Target, immunity protein 8 of a polymorphic toxin system from Deinococcus: MIAELKLISLADHSSFESFVPEYPLDFGVDLRLYIGEVGGDASDSFSLTVCSPDWLRRECASQGFVWRWDLLIVEEFNRVEIVQVLQRMVSRCVGETWDIVVAQLARRMQWEFDTYA

Starting nanobody, numbered sequentially along the chain: DVQLVESGGGLVQPGGSLRLSCAASGFTSSLEAMGWFRQAPGKEREFIGSIRLDNGFTFYAVSEKGRFTISRDNSKNTLYLQMNSLRPEDTAVYYCAAARSEGNRFKPYWGQGTLVTVSS

The two are predicted to dock like this:
Amino acid sequence: MIAELKLISLADHSSFESFVPEYPLDFGVDLRLYIGEVGGDASDSFSLTVCSPDWLRRECASQGFVWRWDLLIVEEFNRVEIVQVLQRMVSRCVGETWDIVVAQLARRMQWEFDTYA
Amino acid sequence: DVQLVESGGGLVQPGGSLRLSCAASGFTSSLEAMGWFRQAPGKEREFIGSIRLDNGFTFYAVSEKGRFTISRDNSKNTLYLQMNSLRPEDTAVYYCAAARSEGNRFKPYWGQGTLVTVSS
């Protein structure tokens, strides 16, 4: 089976298509990715944050550190390019079972049933 | 906060059927999905399938090949797993899971598990 990105929304379930950051070079946005098998209609939910280096710098300054695996860092907000990067990364996740596919996806994002200890 | 209680496990002969139930209680209003997992002796926990609570769409692990069906009673927050054509290799502890959305993160919840034994 091959993973396919079915839909992207914001973490609050609002439309990613209508999202516009105030500053394209200084933004952070929490995404909800719906990912399932190529050719199927069903999906599981995953989350990650897309951000710019300046947003990340402010997070480091505010919190003292950033220690996350679920970040996609881009220089500037560009909806088409972000979607293309996410689609490419997801499509590289392949395996005989969904658990094998999820293990690959979970290296870059949080799965909704993630049991990390 | 959220409690999940599985029931309906037991002993069944090969080729038989069994229906598992999972009752969700507590603070359930922000749950986004529920699912079934299983763990056979000496094996890792295995995903069986899930259902989205907002639209009822189901997603199954390929290995189940249509023998298992997930359904939900919306009014009672009860998840079901219908298992048909059972085989000895289906012997496992079956777990119910739920995922709650908390901001940009998910918080998973797990039931205690119910044992299914398939043997003559």

All structures and binding effects described here are computed predictions, not experimental measurements.

## Variant 1: Positions 52 and 59

The binder's CDR2 takes two substitutions, Arg52→Ser and Phe59→Asn. Arg52 forms a salt bridge with target Glu112, while Phe59 lies against target Gly36, Ala42, Ser43, Asp44 and Trp98.

Predicted affinity falls, and the starting design remains the baseline. No reliable binding pose emerges. Trading two large contacting side chains for small polar ones probably removes too much interface, though their shares of the loss are unknown.

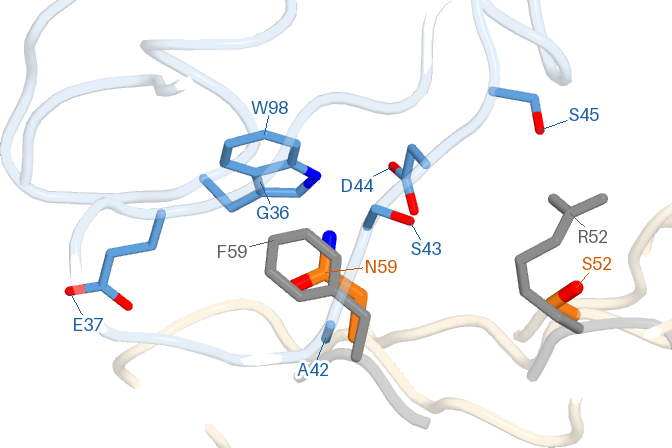
Arg52→Ser and Phe59→Asn, with old side chains in gray, new ones in orange and target residues, including Ala42, Asp44 and Trp98, in blue. Dashes in these pictures mark polar contacts in a single prediction; the text follows the consensus of the predictions, so the two can differ.

## Variant 2: Leucine at 52

Arg52→Leu changes only the binder residue that pairs with target Glu112.

This substitution is predicted to impair binding severely, and the complex cannot be modelled with confidence. Leucine retains some bulk but has no charge or side-chain hydrogen bond donor, which likely suits this polar part of the target poorly.

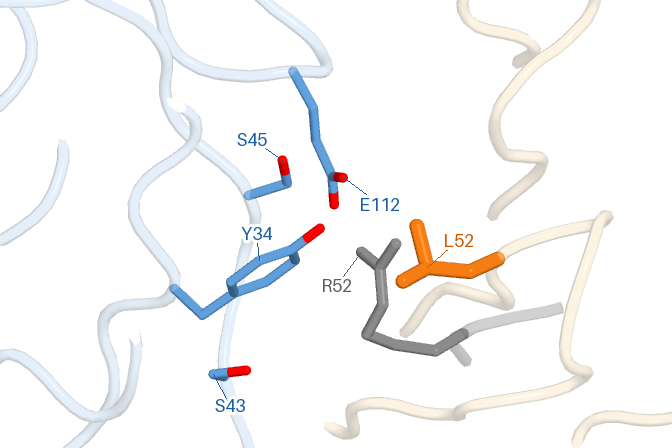
Arg52→Leu beside target Tyr34, Ser43, Ser45 and Glu112.

## Variant 3: Valine at 52

Arg52→Val puts a short, branched side chain in place of the binder's salt bridge partner for target Glu112.

Predicted affinity drops sharply, again without a dependable pose, so arginine stays. Serine, leucine and valine all lack its reach and charged tip, and these variants do not establish which property matters more.

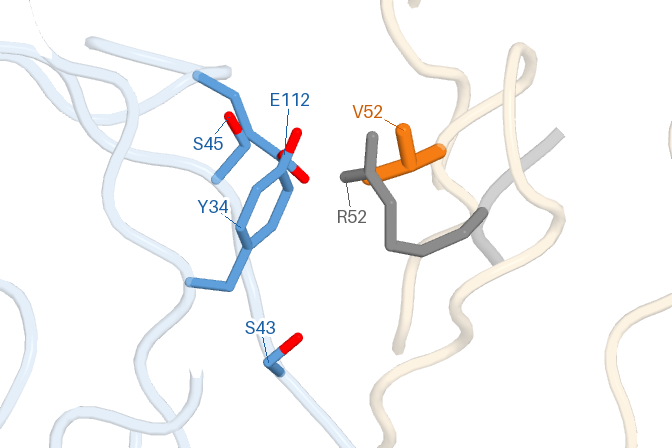
Arg52→Val with target Tyr34, Ser43, Ser45 and Glu112.

## Variant 4: Positions 33 and 105

This variant pairs Ala33→Ser in CDR1 with Arg105→Lys in CDR3. Ala33 only grazes target Glu112 and Phe113, and Arg105 has similarly faint contact with target Ser47 and Gln110.

The pair is predicted to improve binding and becomes the baseline. Ser33 hydrogen bonds to target Glu112, while Lys105 stays as peripheral as arginine. The new bond is the likelier cause, although neither substitution is tested alone. Binder Arg52 loses its salt bridge to Glu112, which suggests that its value extends beyond that pairing.

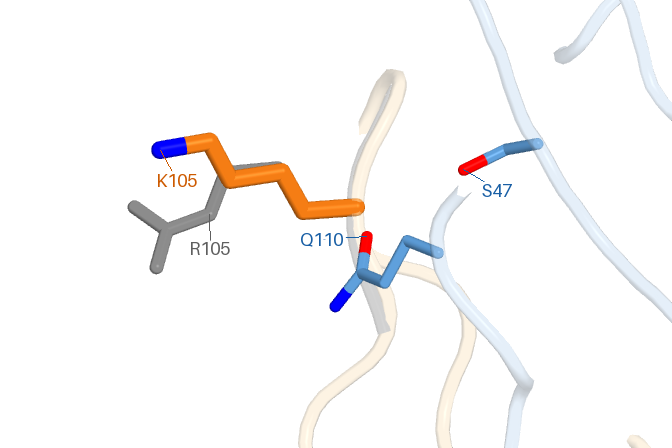
Arg105→Lys near target Ser47 and Gln110.

## Variant 5: Glutamate at 99

Ala99→Glu alters a CDR3 residue whose methyl group rests against target Glu112 and Phe113.

A large fall in predicted affinity follows, and the substitution is dropped. With no credible pose, the reason can only be inferred: glutamate probably crowds a small space and brings a negative charge next to the target's own carboxylate.

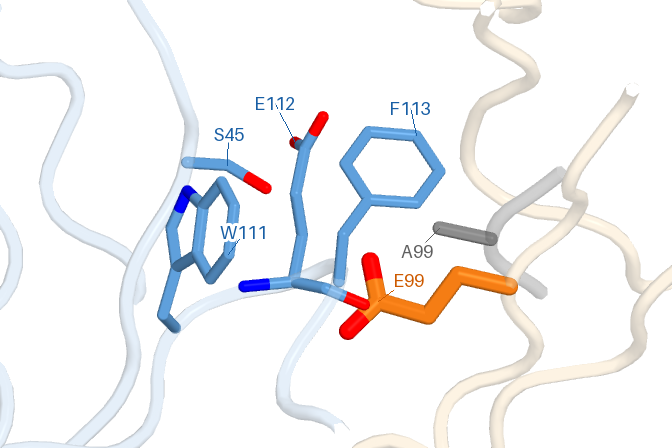
Ala99→Glu among target Ser45, Trp111, Glu112 and Phe113.

## Variant 6: Tryptophan at 59

Phe59→Trp enlarges the binder ring that, in the current baseline, covers target Gly36, Ala42, Asp44 and Trp98.

The larger ring is predicted to impair binding, so phenylalanine stays. Trp59 still meets target Gly36, Ala42 and Trp98 but exchanges Asp44 for Glu37. The patch seems to match the shape of a phenyl ring better than that of an indole.

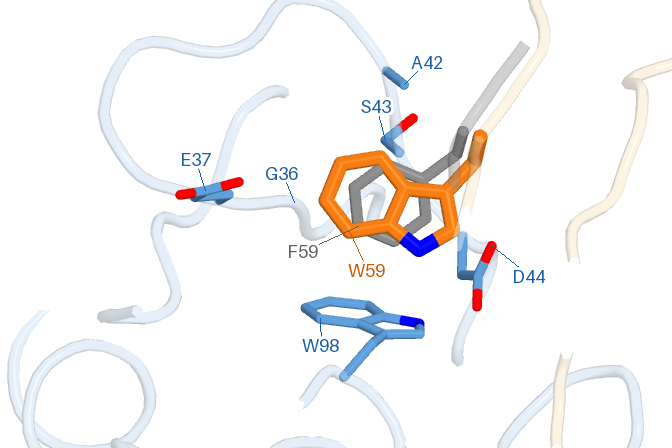
Phe59→Trp against target Gly36, Glu37, Ala42, Asp44 and Trp98.

## Variant 7: Positions 105 and 106

Lys105→Asn and Phe106→Tyr change neighbors in CDR3. Lys105 merely brushes target Ser47 and Gln110. Phe106 nestles among target Arg32, Ser45, Phe46, Ser47, Gln110 and Glu112, and its backbone hydrogen bonds to Gln110.

Predicted affinity falls, leaving the baseline unchanged. Asn105 makes little contact. Tyr106 keeps the packing and adds hydrogen bonds to target Arg32 and Ser45, but the backbone bond to Gln110 disappears, as does a bond from binder Arg52 to Ser45. Accommodating the hydroxyl may cost more than it returns, though Asn105 could also contribute.

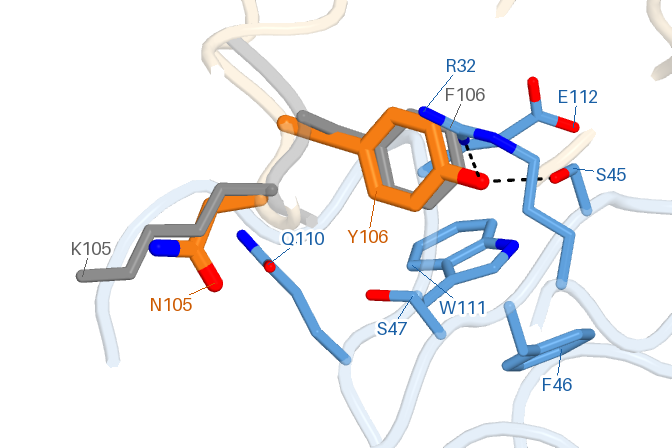
Lys105→Asn and Phe106→Tyr with target Arg32, Ser45, Ser47 and Gln110.

## Variant 8: Aspartate at 106

Phe106→Asp places a small acid where the binder's ring fills the site around target Arg32, Phe46 and Glu112.

The substitution is predicted to impair binding and is not kept. Asp106 makes no lasting contact, likely because it is too short and is repelled by Glu112. Elsewhere, binder Glu32 and Ser101 find new partners in target Tyr34 and His13, but binder Phe47, Arg52 and Ser101 lose hydrogen bonds to target Asp99, Ser45 and Arg32, respectively.

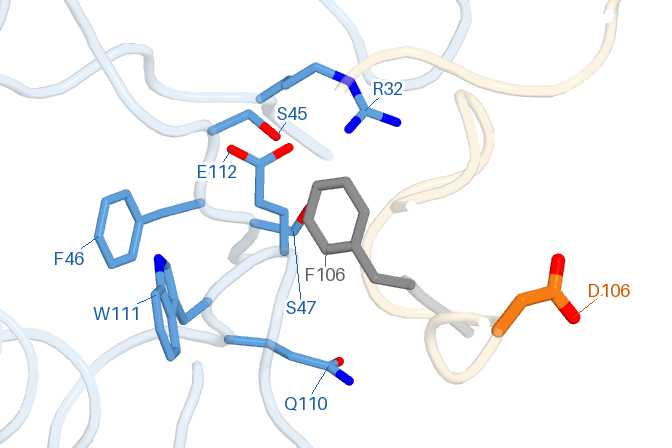
Phe106→Asp among target Arg32, Ser45, Phe46, Gln110 and Glu112.

## Variant 9: Aspartate at 32

Glu32→Asp shortens an acidic CDR1 side chain. Binder Glu32 forms a salt bridge with target Arg32 and a hydrogen bond with target Ser45, while lying near the like charge of target Glu112.

Predicted affinity declines, and glutamate is retained. Asp32 only skims target His13 and Arg32, and binder Phe59 loses contact with target Asp44. Since the charge is unchanged, the salt bridge apparently depends on glutamate's extra methylene for reach.

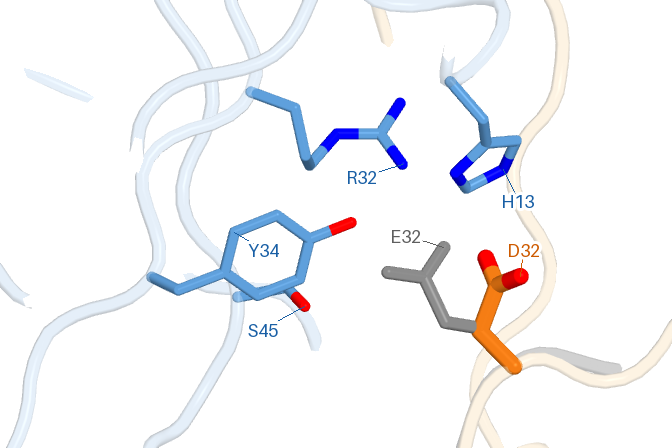
Glu32→Asp facing target His13, Arg32, Tyr34 and Ser45.

## Variant 10: Isoleucine at 58

Thr58→Ile makes a CDR2 residue more hydrophobic. The threonine has only marginal contact with target Ala42.

Predicted affinity rises, and Ile58 joins the baseline. Its contact with Ala42 is just as marginal, so the contacts do not explain the gain.

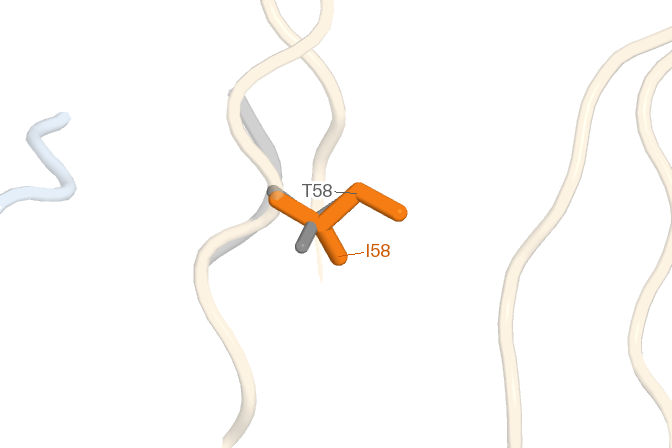
Thr58→Ile, with no target residue near enough to be drawn.

## Variant 11: Positions 59 and 106

Phe59→His and Phe106→Lys replace two binder phenyl rings. Phe59 covers target Gly36, Ala42 to Asp44 and Trp98, while Phe106 sits against target Arg32, Ser45 to Ser47, Gln110 and Glu112.

Together they are predicted to impair binding greatly, and neither is carried forward. No trustworthy pose is found. More polar side chains probably weaken both packing sites, and lysine may be repelled by target Arg32, but the effects cannot be separated.

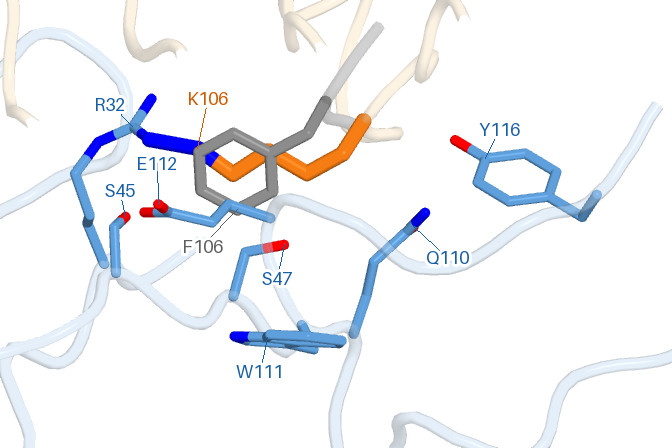
Phe106→Lys with target Arg32, Ser45, Ser47, Gln110 and Glu112.

## Variant 12: Leucine at 32, tyrosine at 106

The binder receives Glu32→Leu and Phe106→Tyr. Glu32 pairs with target Arg32 and lies close to target Glu112. Phe106 packs against both, as well as target Ser45 to Ser47 and Gln110.

Predicted affinity falls steeply, so the baseline stands. Leu32 has no salt bridge and scarcely reaches target His13 and Glu112. Tyr106 hydrogen bonds to target Ser45 and the Phe46 backbone and gains Trp111, but leaves Arg32. As with the earlier tyrosine, binder Arg52 loses its bond to Ser45. Withdrawing both contacts from target Arg32 plausibly explains the size of the loss.

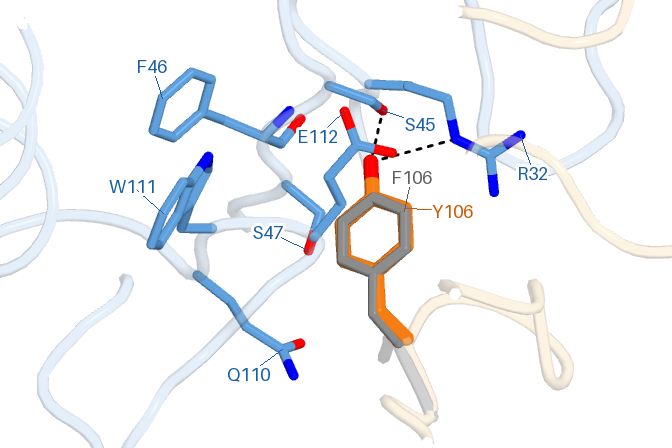
Phe106→Tyr beside target Arg32, Ser45, Phe46 and Trp111.

## Variant 13: Threonine at 33

Ser33→Thr adds a methyl group to a CDR1 residue that hydrogen bonds to target Glu112.

This is predicted to impair binding, and serine stays. Thr33 preserves the bond and adds packing against target Glu112 and Phe113, while binder Glu46 ends up near the like-charged target Asp99. The added bulk may shift the binder unfavorably, although the local contacts alone do not account for the loss.

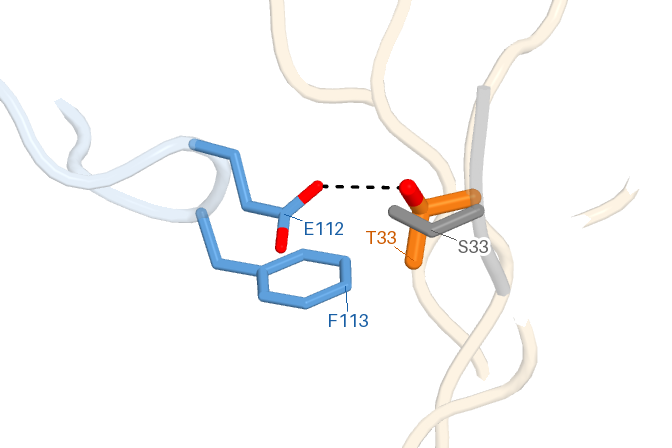
Ser33→Thr next to target Glu112 and Phe113.

## Variant 14: Serine at 99

Ala99→Ser adds a hydroxyl to the small CDR3 side chain lying against target Glu112 and Phe113.

Predicted affinity rises, making this the new baseline. Ser99 keeps both contacts and hydrogen bonds to Glu112. Binder Glu32 also settles against target Ser45, and binder Ser33 against target Phe113. Unlike glutamate at this position, serine appears small enough to fit and offers the target's carboxylate a neutral donor.

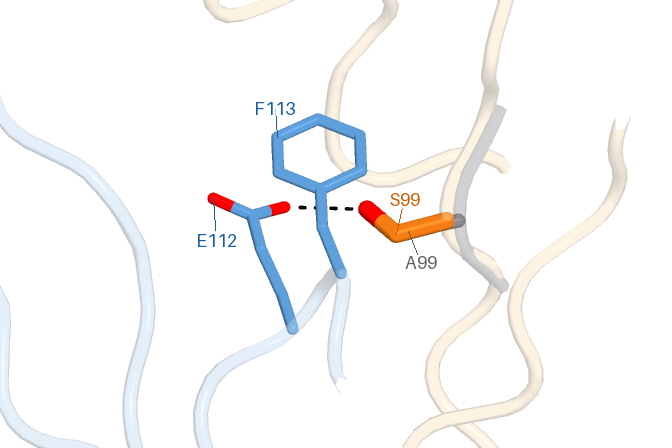
Ala99→Ser next to target Glu112 and Phe113.

## Variant 15: Positions 34 and 50

Met34→Ile in CDR1 accompanies Ser50→Asn in CDR2. Met34 hardly contacts target Phe113, whereas Ser50 packs against that ring and hydrogen bonds to target Asp44.

Predicted affinity is essentially unchanged, and the baseline keeps Met34 and Ser50. Asn50 reproduces serine's contacts, while Ile34 has no persistent partner. Binder Phe106 gains target Trp111, but binder Ser33 and Phe59 lose packing with target Phe113 and Ser43, respectively. These small shifts may cancel out.

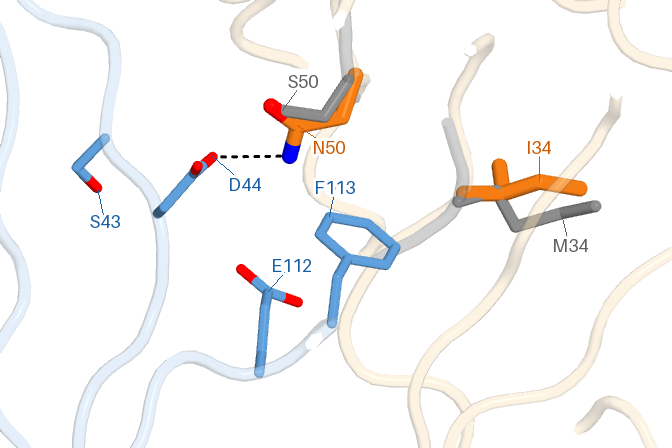
Met34→Ile and Ser50→Asn with target Ser43, Asp44, Glu112 and Phe113.

## Variant 16: Positions 53 and 108

This variant combines Leu53→Ser in CDR2 with Pro108→Ser in CDR3. Leu53 has no consistent target contact, and Pro108 leans on target Phe113.

The combination is predicted to improve binding, and both substitutions enter the baseline. Ser53 remains out of contact. Ser108 holds on to Phe113 and adds a hydrogen bond to the backbone of target Asp114. Binder Trp110 also reaches Phe113, while binder Gly103 loses its backbone bond to target Arg32. The contacts point toward Ser108, but a contribution from Ser53 cannot be excluded.

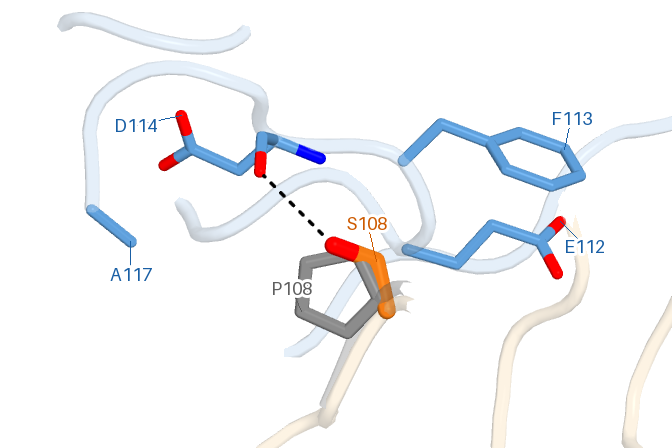
Pro108→Ser near target Glu112, Phe113, Asp114 and Ala117.

## Variant 17: Positions 99 and 108

Ser99→Ala and Ser108→Pro restore two of the binder's starting residues. Both serines touch target Phe113, with Ser99 hydrogen bonding to target Glu112 and Ser108 to the backbone of target Asp114.

Predicted affinity falls, so the serines stay. Alanine and proline preserve the local packing but lose both bonds. Binder Asn104 gains a bond to target Asp30, while binder Glu32 loses target His13 and binder Phe59 loses target Gly36 and Ser43. The result supports a role for the hydroxyls as a pair, without isolating Ser108.

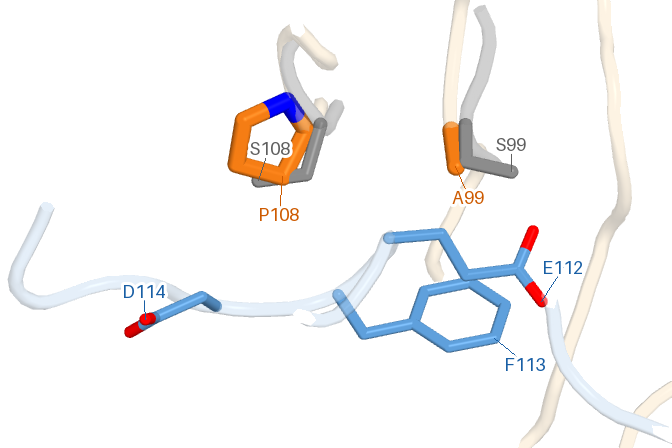
Ser99→Ala and Ser108→Pro beside target Glu112, Phe113 and Asp114.

## Variant 18: Leucine at 32, lysine at 106

Glu32→Leu and Phe106→Lys change two binder residues that contact target Arg32. Glu32 supplies the salt bridge, along with hydrogen bonds to target His13 and Ser45. Phe106 also touches target Ser45 to Ser47, Gln110 and Glu112.

The variant is predicted to impair binding severely and yields no convincing pose, so the baseline is retained. Removing an acid and adding a base near target Arg32 probably turns attraction into repulsion, on top of the lost ring packing.

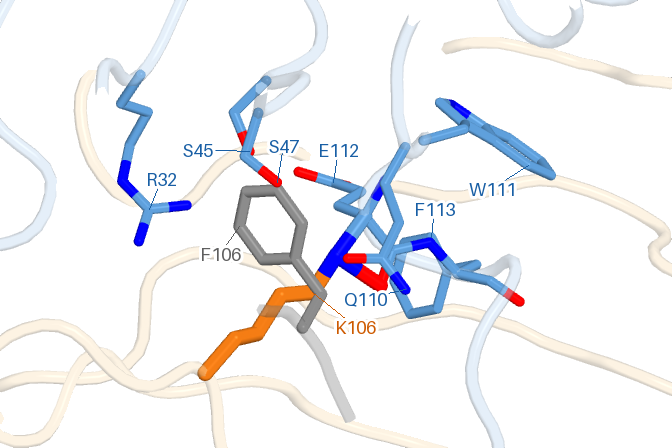
Phe106→Lys among target Arg32, Ser45, Gln110, Glu112 and Phe113.

## The resulting design

The best design is variant 16, whose predicted affinity is far above that of the starting nanobody and whose interface is modelled with confidence. It carries Ala33→Ser, Leu53→Ser, Thr58→Ile, Ala99→Ser, Arg105→Lys and Pro108→Ser.

Final sequence: DVQLVESGGGLVQPGGSLRLSCAASGFTSSLESMGWFRQAPGKEREFIGSIRSDNGFIFYAVSEKGRFTISRDNSKNTLYLQMNSLRPEDTAVYYCAASRSEGNKFKSYWGQGTLVTVSS

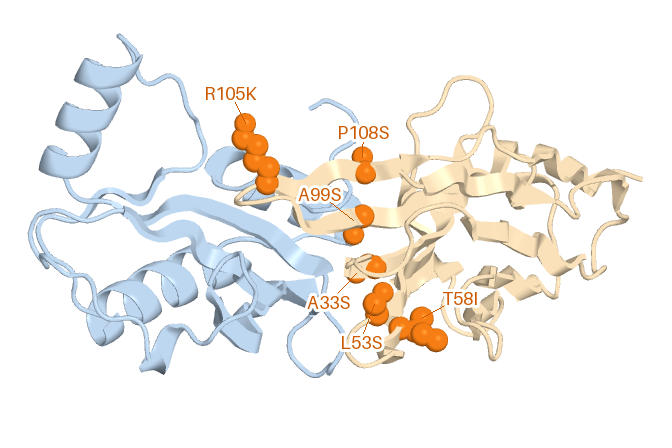
The whole final complex, with the target in pale blue, the binder in pale orange and side chains that differ from the start as orange spheres.

## What this target wants from a binder

The predictions favor phenylalanine at binder positions 59 and 106, the first against target Gly36, Ala42 to Asp44 and Trp98, the second among target Arg32, Ser45 to Ser47, Gln110 and Glu112. They also favor two long, charged binder side chains: Glu32 to reach target Arg32, and Arg52, which finally lies against target Tyr34 and bonds to Ser45.

Around target Glu112 to Asp114, the preference is for small hydrogen bond donors: serine at binder positions 33, 99 and 108, with the clearest evidence at 99. Target Phe113 is further enclosed by binder Phe37, Ser50, Ala97 and Trp110, and asparagine appears tolerated at 50. Binder Ile58 is favored for reasons the contacts leave open, while Ser53 and Lys105 have no separately demonstrated benefit.

The predictions argue against leucine or valine at binder position 52, shortening or removing the acid at 32, extra bulk at 33 or 59, glutamate at 99 and charged residues at 106. Even tyrosine at 106 appears only in variants with lower predicted affinity, so an added hydrogen bond looks most useful where a small side chain can make it while keeping the existing packing.